Fitting an antibody to a helix and loop of SsaE

How does an antibody grip a surface where greasy side chains lie among amides, hydroxyls and charges? It has to cover the nonpolar patches without stranding polar groups away from water. That is the problem at this site on SsaE, a type III secretion system chaperone from Salmonella enterica, where a helix runs into a loop. Every structure here is modelled, and every binding outcome is a prediction from those models rather than a measurement.

The target sequence is: MLLHSREEAKGIILQLRAARKQLEENNGKLQDPQQYQQNTLLLEAIEQAENIINIIYYRYHNSALVVSEQE

The starting antibody Fv is: VH: EVQLLESGGGLVQPGGSLRLSCAASGFTFSNALMSWVRQAPGKGLEWVSAIYGLDGAIYYADSVKGRFTISRDNSKNTLYLQMNSLRAEDTAVYYCAKSINQLLIFAFWGQGTLVTVSS VL: DIQMTQSPSSLSASVGDRVTITCRASQSIDEALNWYQQKPGKAPKLLIYAASTLQSGVPSRFSGSGSGTDFTLTISSLQPEDFATYYCQQNYTPPPTFGQGTKVEIK

Here is the predicted structure of the unmutated complex.
Amino acid sequence: MLLHSREEAKGIILQLRAARKQLEENNGKLQDPQQYQQNTLLLEAIEQAENIINIIYYRYHNSALVVSEQE
Amino acid sequence: EVQLLESGGGLVQPGGSLRLSCAASGFTFSNALMSWVRQAPGKGLEWVSAIYGLDGAIYYADSVKGRFTISRDNSKNTLYLQMNSLRAEDTAVYYCAKSINQLLIFAFWGQGTLVTVSS
Amino acid sequence: DIQMTQSPSSLSASVGDRVTITCRASQSIDEALNWYQQKPGKAPKLLIYAASTLQSGVPSRFSGSGSGTDFTLTISSLQPEDFATYYCQQNYTPPPTFGQGTKVEIK
Repeated sequence: MLLHSREEAKGIILQLRAARKQLEENNGKLQDPQQYQQNTLLLEAIEQAENIINIIYYRYHNSALVVSEQE
Repeated sequence: EVQLLESGGGLVQPGGSLRLSCAASGFTFSNALMSWVRQAPGKGLEWVSAIYGLDGAIYYADSVKGRFTISRDNSKNTLYLQMNSLRAEDTAVYYCAKSINQLLIFAFWGQGTLVTVSS
Repeated sequence: DIQMTQSPSSLSASVGDRVTITCRASQSIDEALNWYQQKPGKAPKLLIYAASTLQSGVPSRFSGSGSGTDFTLTISSLQPEDFATYYCQQNYTPPPTFGQGTKVEIK
């Protein structure tokens, strides 16, 4: 299972964080209100995905998945 | 701005009961991971209980299982702790805490409410 | 349960000093280590989470490091408002547990 492995779960979190950074950089450059709204919805979805992974991992492993900023 | 305000503390005899409340504002309460954390006079911090907003899962410290009940009322943005069969060792300041990232990281705290259990 | 042991139990330092507080876990907790400051009569305040991530609004003189079992909170230049008790706390395995605290006194 993908979430059975600590390293695979960390990999997913790192991918989500990379996507969030890219969207945040794009938002700093946006002039179109519709594009800004779409990116805001994507940022919310990424945050929800990370939270769900944290909960599910905790339930299966009885331990927190902690991914530091620098990993 | 996250704000948490506890109430309901007081003096109670051993074996008694008390209900604590925590009024919350400034965040989406229904999604939040909320906890009670206590501190006995002159002592350190002890986590008591947590409730997840997303799926409603509830956890207790072993020292309070079967005696304390955590609950929430999302229509009132209020967290509760029902404390029954109180013991002297339950004497503490009780803090309401909000976590971040759905992890037990206590990022925001109320001012606390004092519970004294004494004969 | 995972025991958290802080060192020292108390210390005295002058304004401007570099202060280091250590926290040791009884088993590996990865980077699931948080630091709190508590002033007398006040609630704790989160300073650092995930071992090294600074909470919003916390001055940059505070920093954290470590992984596994050994962790450090550093105050690079102690200020008068840093008089407080500092707690570490693990959130790796339930129940979350706190260290016994380190009292920092300003000379």

Numbering runs sequentially along each chain, following no antibody convention. At the outset, the heavy chain meets the target helix from Asn51 to Arg59, while the light chain mainly meets the loop beyond it. Each variant is built on, and compared with, the best design so far, which we call the template.

Will heavy-chain p.Tyr52Val let the binder engage the target more strongly? No, far less strongly, the prediction says. This CDR-H2 tyrosine rests against target Ile55. Valine may be too short to do the same, but the variant cannot be placed reliably on the target, so its contacts are unknown.

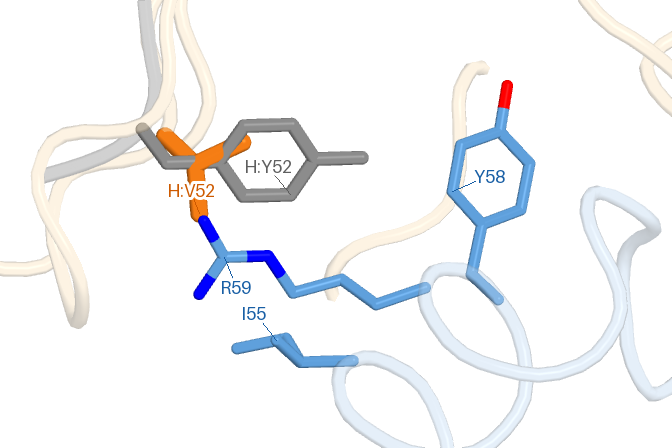
Heavy-chain p.Tyr52Val is shown with the old side chain in gray, the new one in orange, and target Ile55, Tyr58 and Arg59 in blue. The close-ups each come from a single predicted structure, whose polar contacts are dashed; the text follows the consensus of the predictions, so the two can differ.

Is binding impaired by heavy-chain p.Gln102Asn? Yes, it is predicted to be impaired. The CDR-H3 glutamine lies against target Asn51 and Ile55. Asparagine keeps the amide but is one methylene shorter, so lost reach is plausible, although the modelled complex is too uncertain to show it.

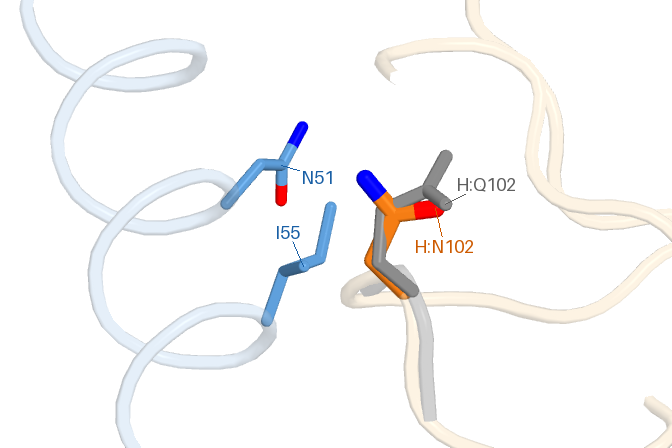
Heavy-chain p.Gln102Asn appears with target Asn51 and Ile55.

True or false: heavy-chain p.Leu104Phe would cost the binder some of its binding. False; it gains predicted binding. In CDR-H3, leucine only grazes target Tyr58, whereas phenylalanine settles against it. A broad ring probably suits this aromatic neighbour well enough to outweigh a hydrogen bond lost between heavy-chain Tyr59 and target Arg59. This variant becomes the template.

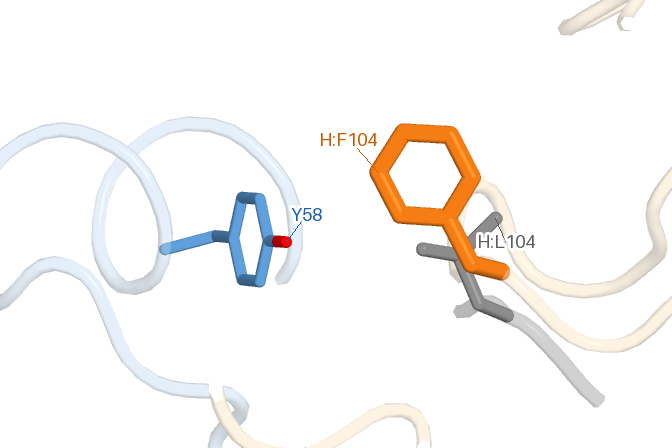
Heavy-chain p.Leu104Phe is shown beside target Tyr58.

Does the binder bind better with heavy-chain p.Phe104Ile? No, the prediction is worse. The packing against target Tyr58 disappears and isoleucine finds no lasting partner, though light-chain Thr93 now meets target Ser63. Since both leucine and isoleucine trail phenylalanine, being hydrophobic seems insufficient here. The ring stays.

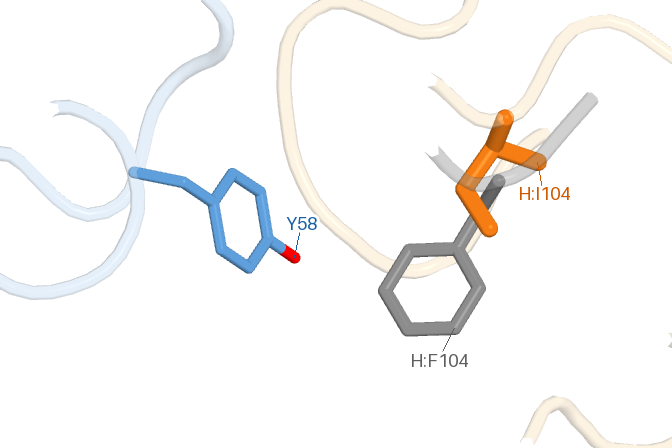
Heavy-chain p.Phe104Ile is drawn with target Tyr58.

Tell me whether heavy-chain p.Leu103Asn leaves binding better or worse than the template's. Worse, by prediction. This CDR-H3 leucine presses against target Asn54, while asparagine merely brushes target Asn54, Ala64 and Leu65. A polar neighbour need not call for a polar partner: an amide is costly to take out of water, and this one apparently earns little back.

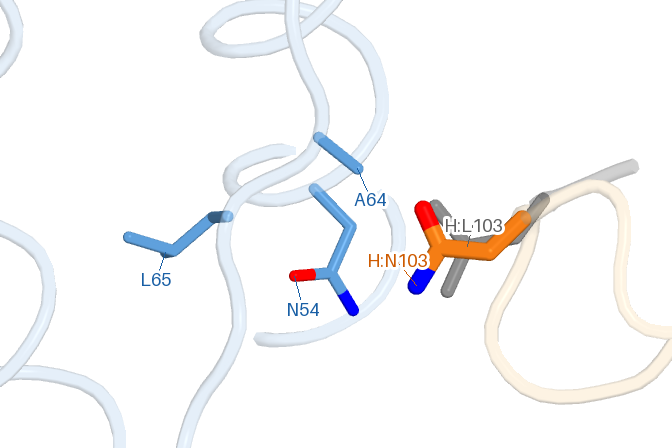
Heavy-chain p.Leu103Asn appears with target Asn54, Ala64 and Leu65.

Will light-chain p.Glu31Ile let the binder engage the target more strongly? Yes, more strongly in the model. In the template, this CDR-L1 glutamate only skims target Val66 and Ser68; isoleucine nestles against both, and against target Val67. A branched hydrocarbon should suit the valines, and removing a charge near the target's acidic tail may also help. The replacement is carried forward.

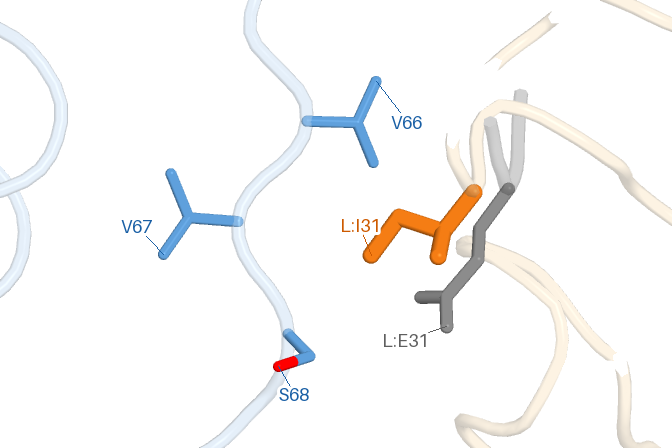
Light-chain p.Glu31Ile is shown with target Val66, Val67 and Ser68.

Is binding impaired by heavy-chain p.Gln102Asn on this newer template? Yes, the predicted impairment is large. Glutamine spans target Asn51 and Ile55, but asparagine retains only Ile55, which supports the idea that reach matters. An added contact between light-chain Thr53 and target Glu69 does not rescue the variant.

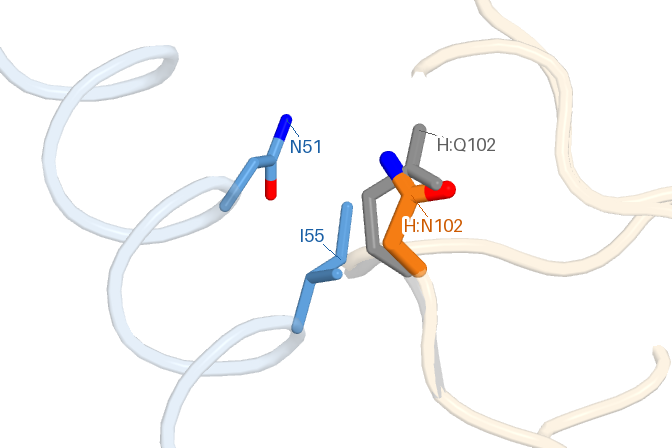
Heavy-chain p.Gln102Asn is drawn beside target Asn51 and Ile55.

True or false: heavy-chain p.Gln102Ile would cost some binding. True, a great deal of predicted binding is lost. Isoleucine removes the amide and branches close to the backbone, which may fit poorly where glutamine lies along target Asn51 and Ile55. No dependable arrangement of the complex emerges to check this.

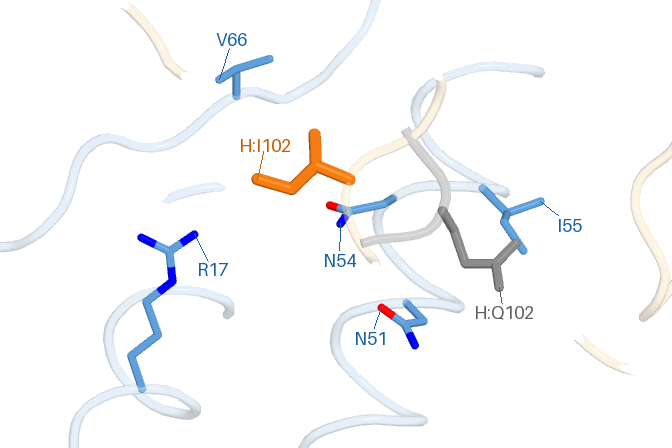
Heavy-chain p.Gln102Ile is laid onto the earlier design's pose, with target Arg17, Asn51, Asn54, Ile55 and Val66.

Does the binder bind better with light-chain p.Tyr92Trp? No, it is expected to bind far worse. Both CDR-L3 residues touch target Ser63 and form a backbone-to-backbone hydrogen bond with target Ala64, and tryptophan also reaches target Arg6. The contacts do not explain the loss, though the larger ring may be hard to accommodate.

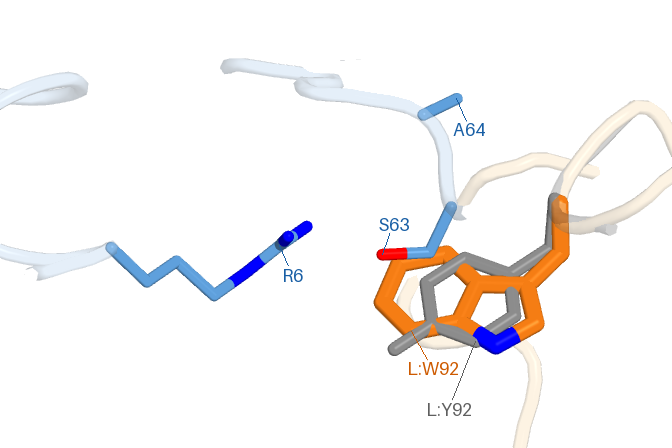
Light-chain p.Tyr92Trp appears with target Arg6, Ser63 and Ala64.

Tell me whether heavy-chain p.Asp55Met leaves binding better or worse. Neither; predicted binding looks about equal. The CDR-H2 aspartate forms a salt bridge with target Arg59. Methionine instead lies against target Ile55 and Ile56 and has a backbone hydrogen bond to that arginine, while light-chain Thr53 picks up target Glu69. The new contacts seem to offset the lost charge pair, and the template keeps aspartate.

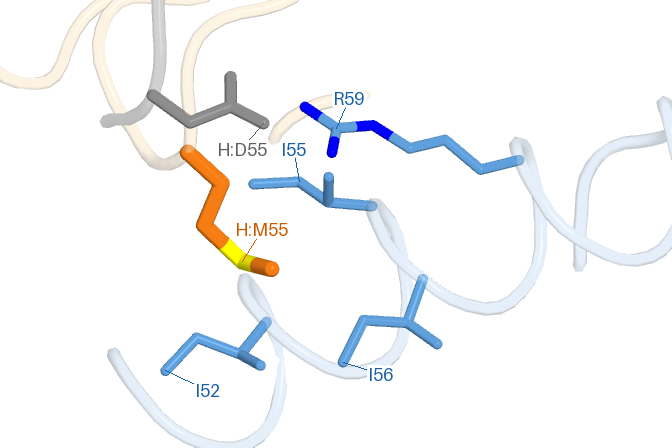
Heavy-chain p.Asp55Met is shown with target Ile52, Ile55, Ile56 and Arg59.

Will heavy-chain p.Ala57Pro let the binder engage the target more strongly? No, far less strongly, as computed. This alanine has only a glancing contact with target Arg59, and the variant's placement is uncertain, so contacts offer no explanation. Proline restricts the backbone and removes its amide hydrogen, which could distort CDR-H2.

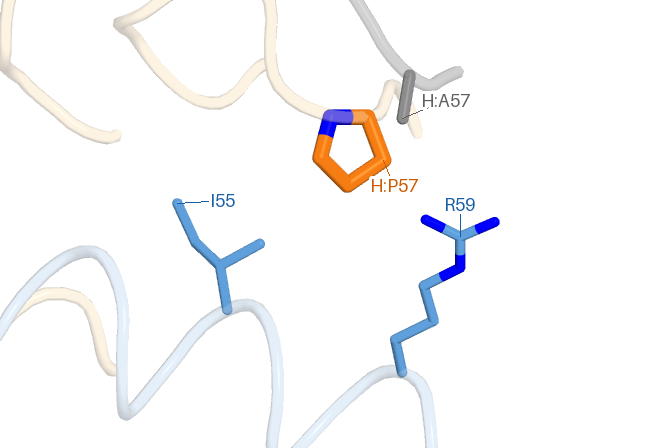
Heavy-chain p.Ala57Pro is drawn with target Ile55 and Arg59.

Is binding impaired by light-chain p.Thr53Asp? Not at all; it is predicted to be enhanced. The CDR-L2 threonine hardly reaches target Glu69. Aspartate sits against target Ser68 and Glu69, hydrogen bonding to the serine and to the glutamate's backbone. You might expect two acids to repel, but a carboxylate is a good hydrogen-bond acceptor, and those bonds probably outweigh any repulsion. The template takes this replacement.

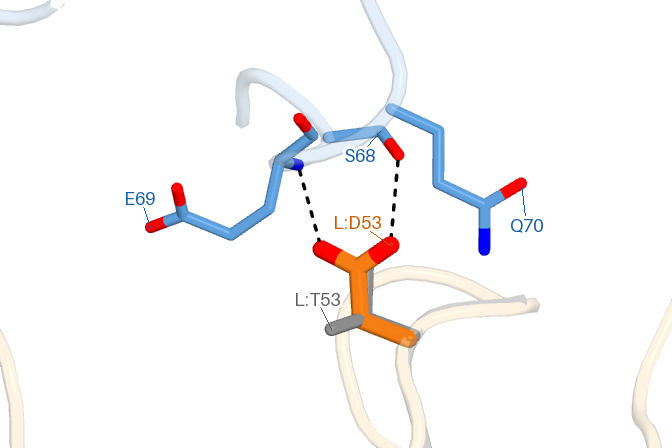
Light-chain p.Thr53Asp appears with target Ser68, Glu69 and Gln70.

True or false: heavy-chain p.Gln102Leu would cost some binding. True, binding is lost in the prediction. Leucine keeps glutamine's contact with target Asn51 but gives up target Ile55, the reverse of what asparagine does. Covering just one of these neighbours appears insufficient.

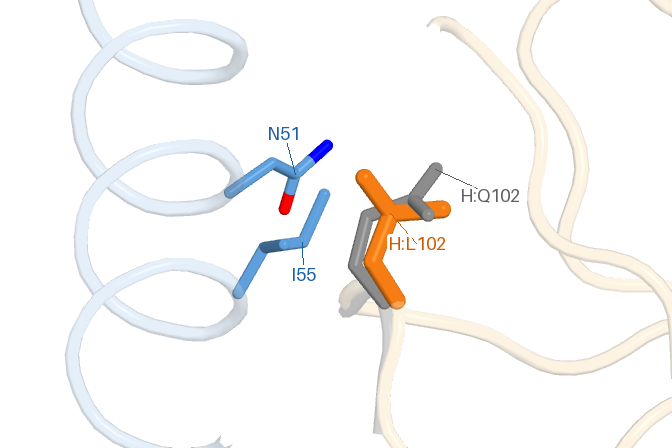
Heavy-chain p.Gln102Leu is shown beside target Asn51 and Ile55.

Does the binder bind better with heavy-chain p.Leu103Pro? No, modelled binding is far worse. Proline keeps leucine's contact with target Asn54 and adds target Tyr58; heavy-chain Asn31 also gains target Gln48, and light-chain Tyr49 gains target Glu69. Next door, however, heavy-chain Gln102 loses both target Asn51 and Ile55. Proline probably reshapes the loop at its neighbour's expense.

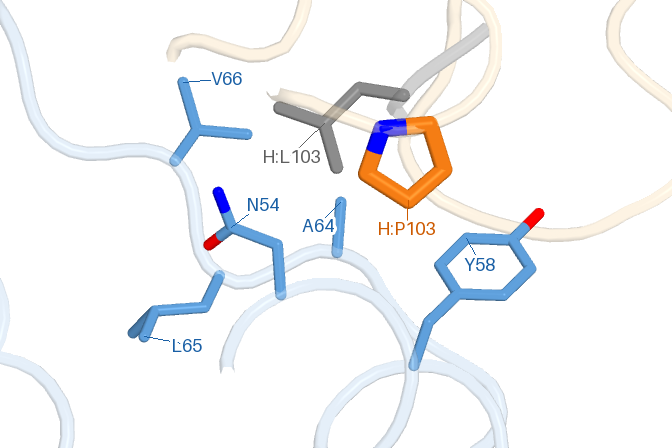
Heavy-chain p.Leu103Pro is drawn with target Asn54, Tyr58, Ala64, Leu65 and Val66.

Tell me whether heavy-chain p.Gln102Thr leaves binding better or worse. Worse, the computation says. Like glutamine, threonine touches target Asn51 and Ile55, and it even adds a hydrogen bond to that asparagine's backbone. The local contacts do not explain the result, but heavy-chain Tyr59 comes away from target Tyr58, so fitting the shorter residue may carry a price elsewhere.

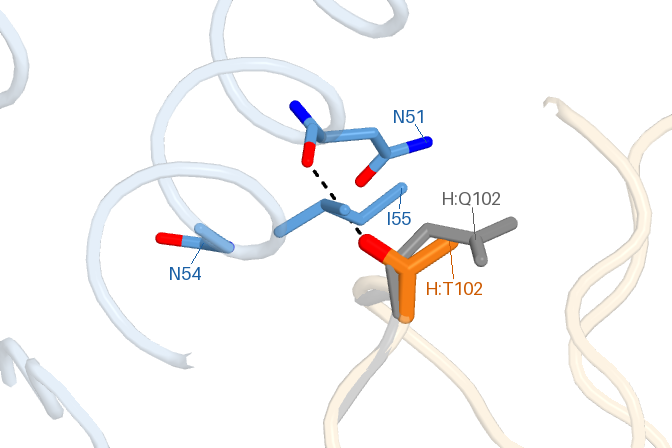
Heavy-chain p.Gln102Thr appears with target Asn51, Asn54 and Ile55.

Will heavy-chain p.Tyr52Ser let the binder engage the target more strongly? No, weaker engagement is predicted. In this template the tyrosine covers target Ile55 and Arg59, whereas serine scarcely reaches the isoleucine. Heavy-chain Asp55 gains contact with target Ile55 without making up the difference. Together with valine, this suggests that the position needs the ring's broad surface.

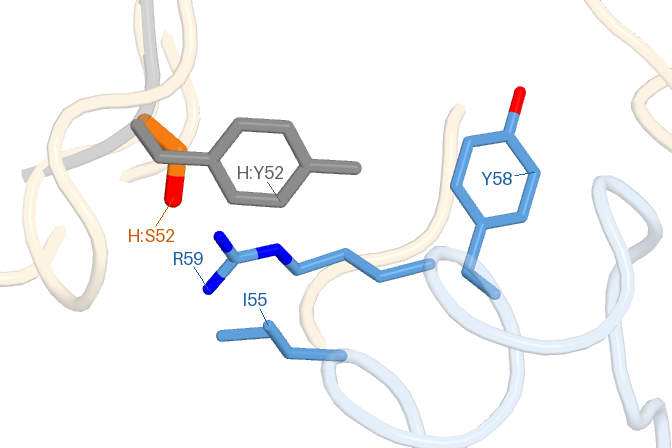
Heavy-chain p.Tyr52Ser is shown with target Ile55, Tyr58 and Arg59.

Is binding impaired by light-chain p.Tyr92Leu? No, predicted binding is preserved. Leucine retains the contact with target Ser63 and the backbone hydrogen bond with target Ala64, and heavy-chain Tyr59 regains its hydrogen bond to target Arg59. Here the ring seems dispensable, as makes sense for a contact made partly through the backbone. With no clear gain, tyrosine stays.

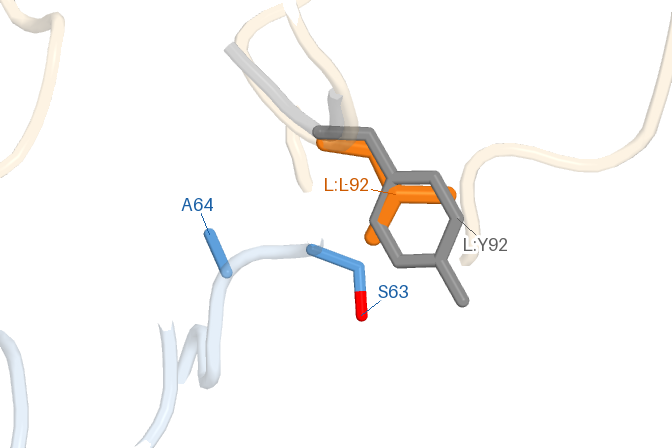
Light-chain p.Tyr92Leu is drawn beside target Ser63 and Ala64.

True or false: light-chain p.Tyr49Phe would cost some binding. False; binding is expected to be retained, at about the same level. This framework tyrosine lightly brushes target Glu69. Phenylalanine, lacking the hydroxyl, makes fuller contact, while heavy-chain Tyr59 loses its contact with target Tyr58. The changes may cancel, and the template stands.

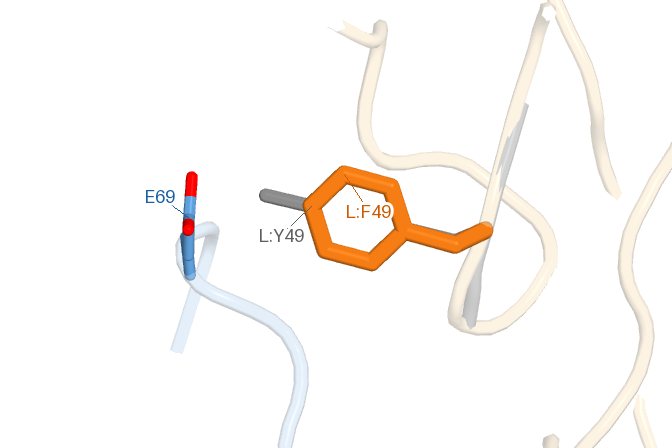
Light-chain p.Tyr49Phe appears with target Glu69.

The best design overall combines heavy-chain p.Leu104Phe with light-chain p.Glu31Ile/p.Thr53Asp. It is predicted to bind far better than the starting antibody, and its interface is modelled with confidence.

Its sequence is: VH: EVQLLESGGGLVQPGGSLRLSCAASGFTFSNALMSWVRQAPGKGLEWVSAIYGLDGAIYYADSVKGRFTISRDNSKNTLYLQMNSLRAEDTAVYYCAKSINQLFIFAFWGQGTLVTVSS VL: DIQMTQSPSSLSASVGDRVTITCRASQSIDIALNWYQQKPGKAPKLLIYAASDLQSGVPSRFSGSGSGTDFTLTISSLQPEDFATYYCQQNYTPPPTFGQGTKVEIK

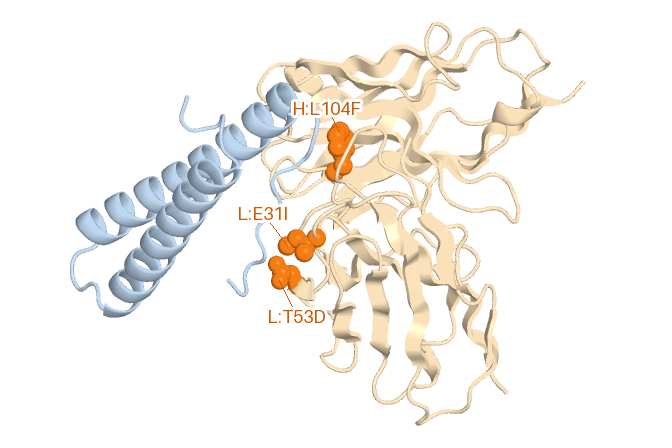
The whole final complex shows the target in pale blue, the binder in pale orange, and the side chains that differ from the start as orange spheres.

So what does this target want from a binder? Along the helix, the predictions favor aromatic rings at heavy-chain 52, against target Ile55 and Arg59, and at heavy-chain 104, against target Tyr58. They favor leucine at heavy-chain 103 over target Asn54, and the long, unbranched glutamine at heavy-chain 102 across target Asn51 and Ile55, where asparagine, isoleucine, leucine and threonine all fall short.

Along the loop, they favor a branched hydrophobe at light-chain 31 beside target Val66, and a short hydrogen-bond acceptor, aspartate, at light-chain 53 for target Ser68 and the Glu69 backbone. The salt bridge from light-chain Asp30 to target Arg6 persists, although no variant tests it. There is some freedom too: heavy-chain 55 accepts aspartate or methionine, light-chain 92 tyrosine or leucine, and light-chain 49 tyrosine or phenylalanine.

The predictions discourage small residues at heavy-chain 52, aliphatic ones at heavy-chain 104, asparagine at heavy-chain 103, proline at heavy-chain 57 or 103, and tryptophan at light-chain 92. They also caution against trusting a new contact on sight, since a variant can gain one and still lose predicted binding.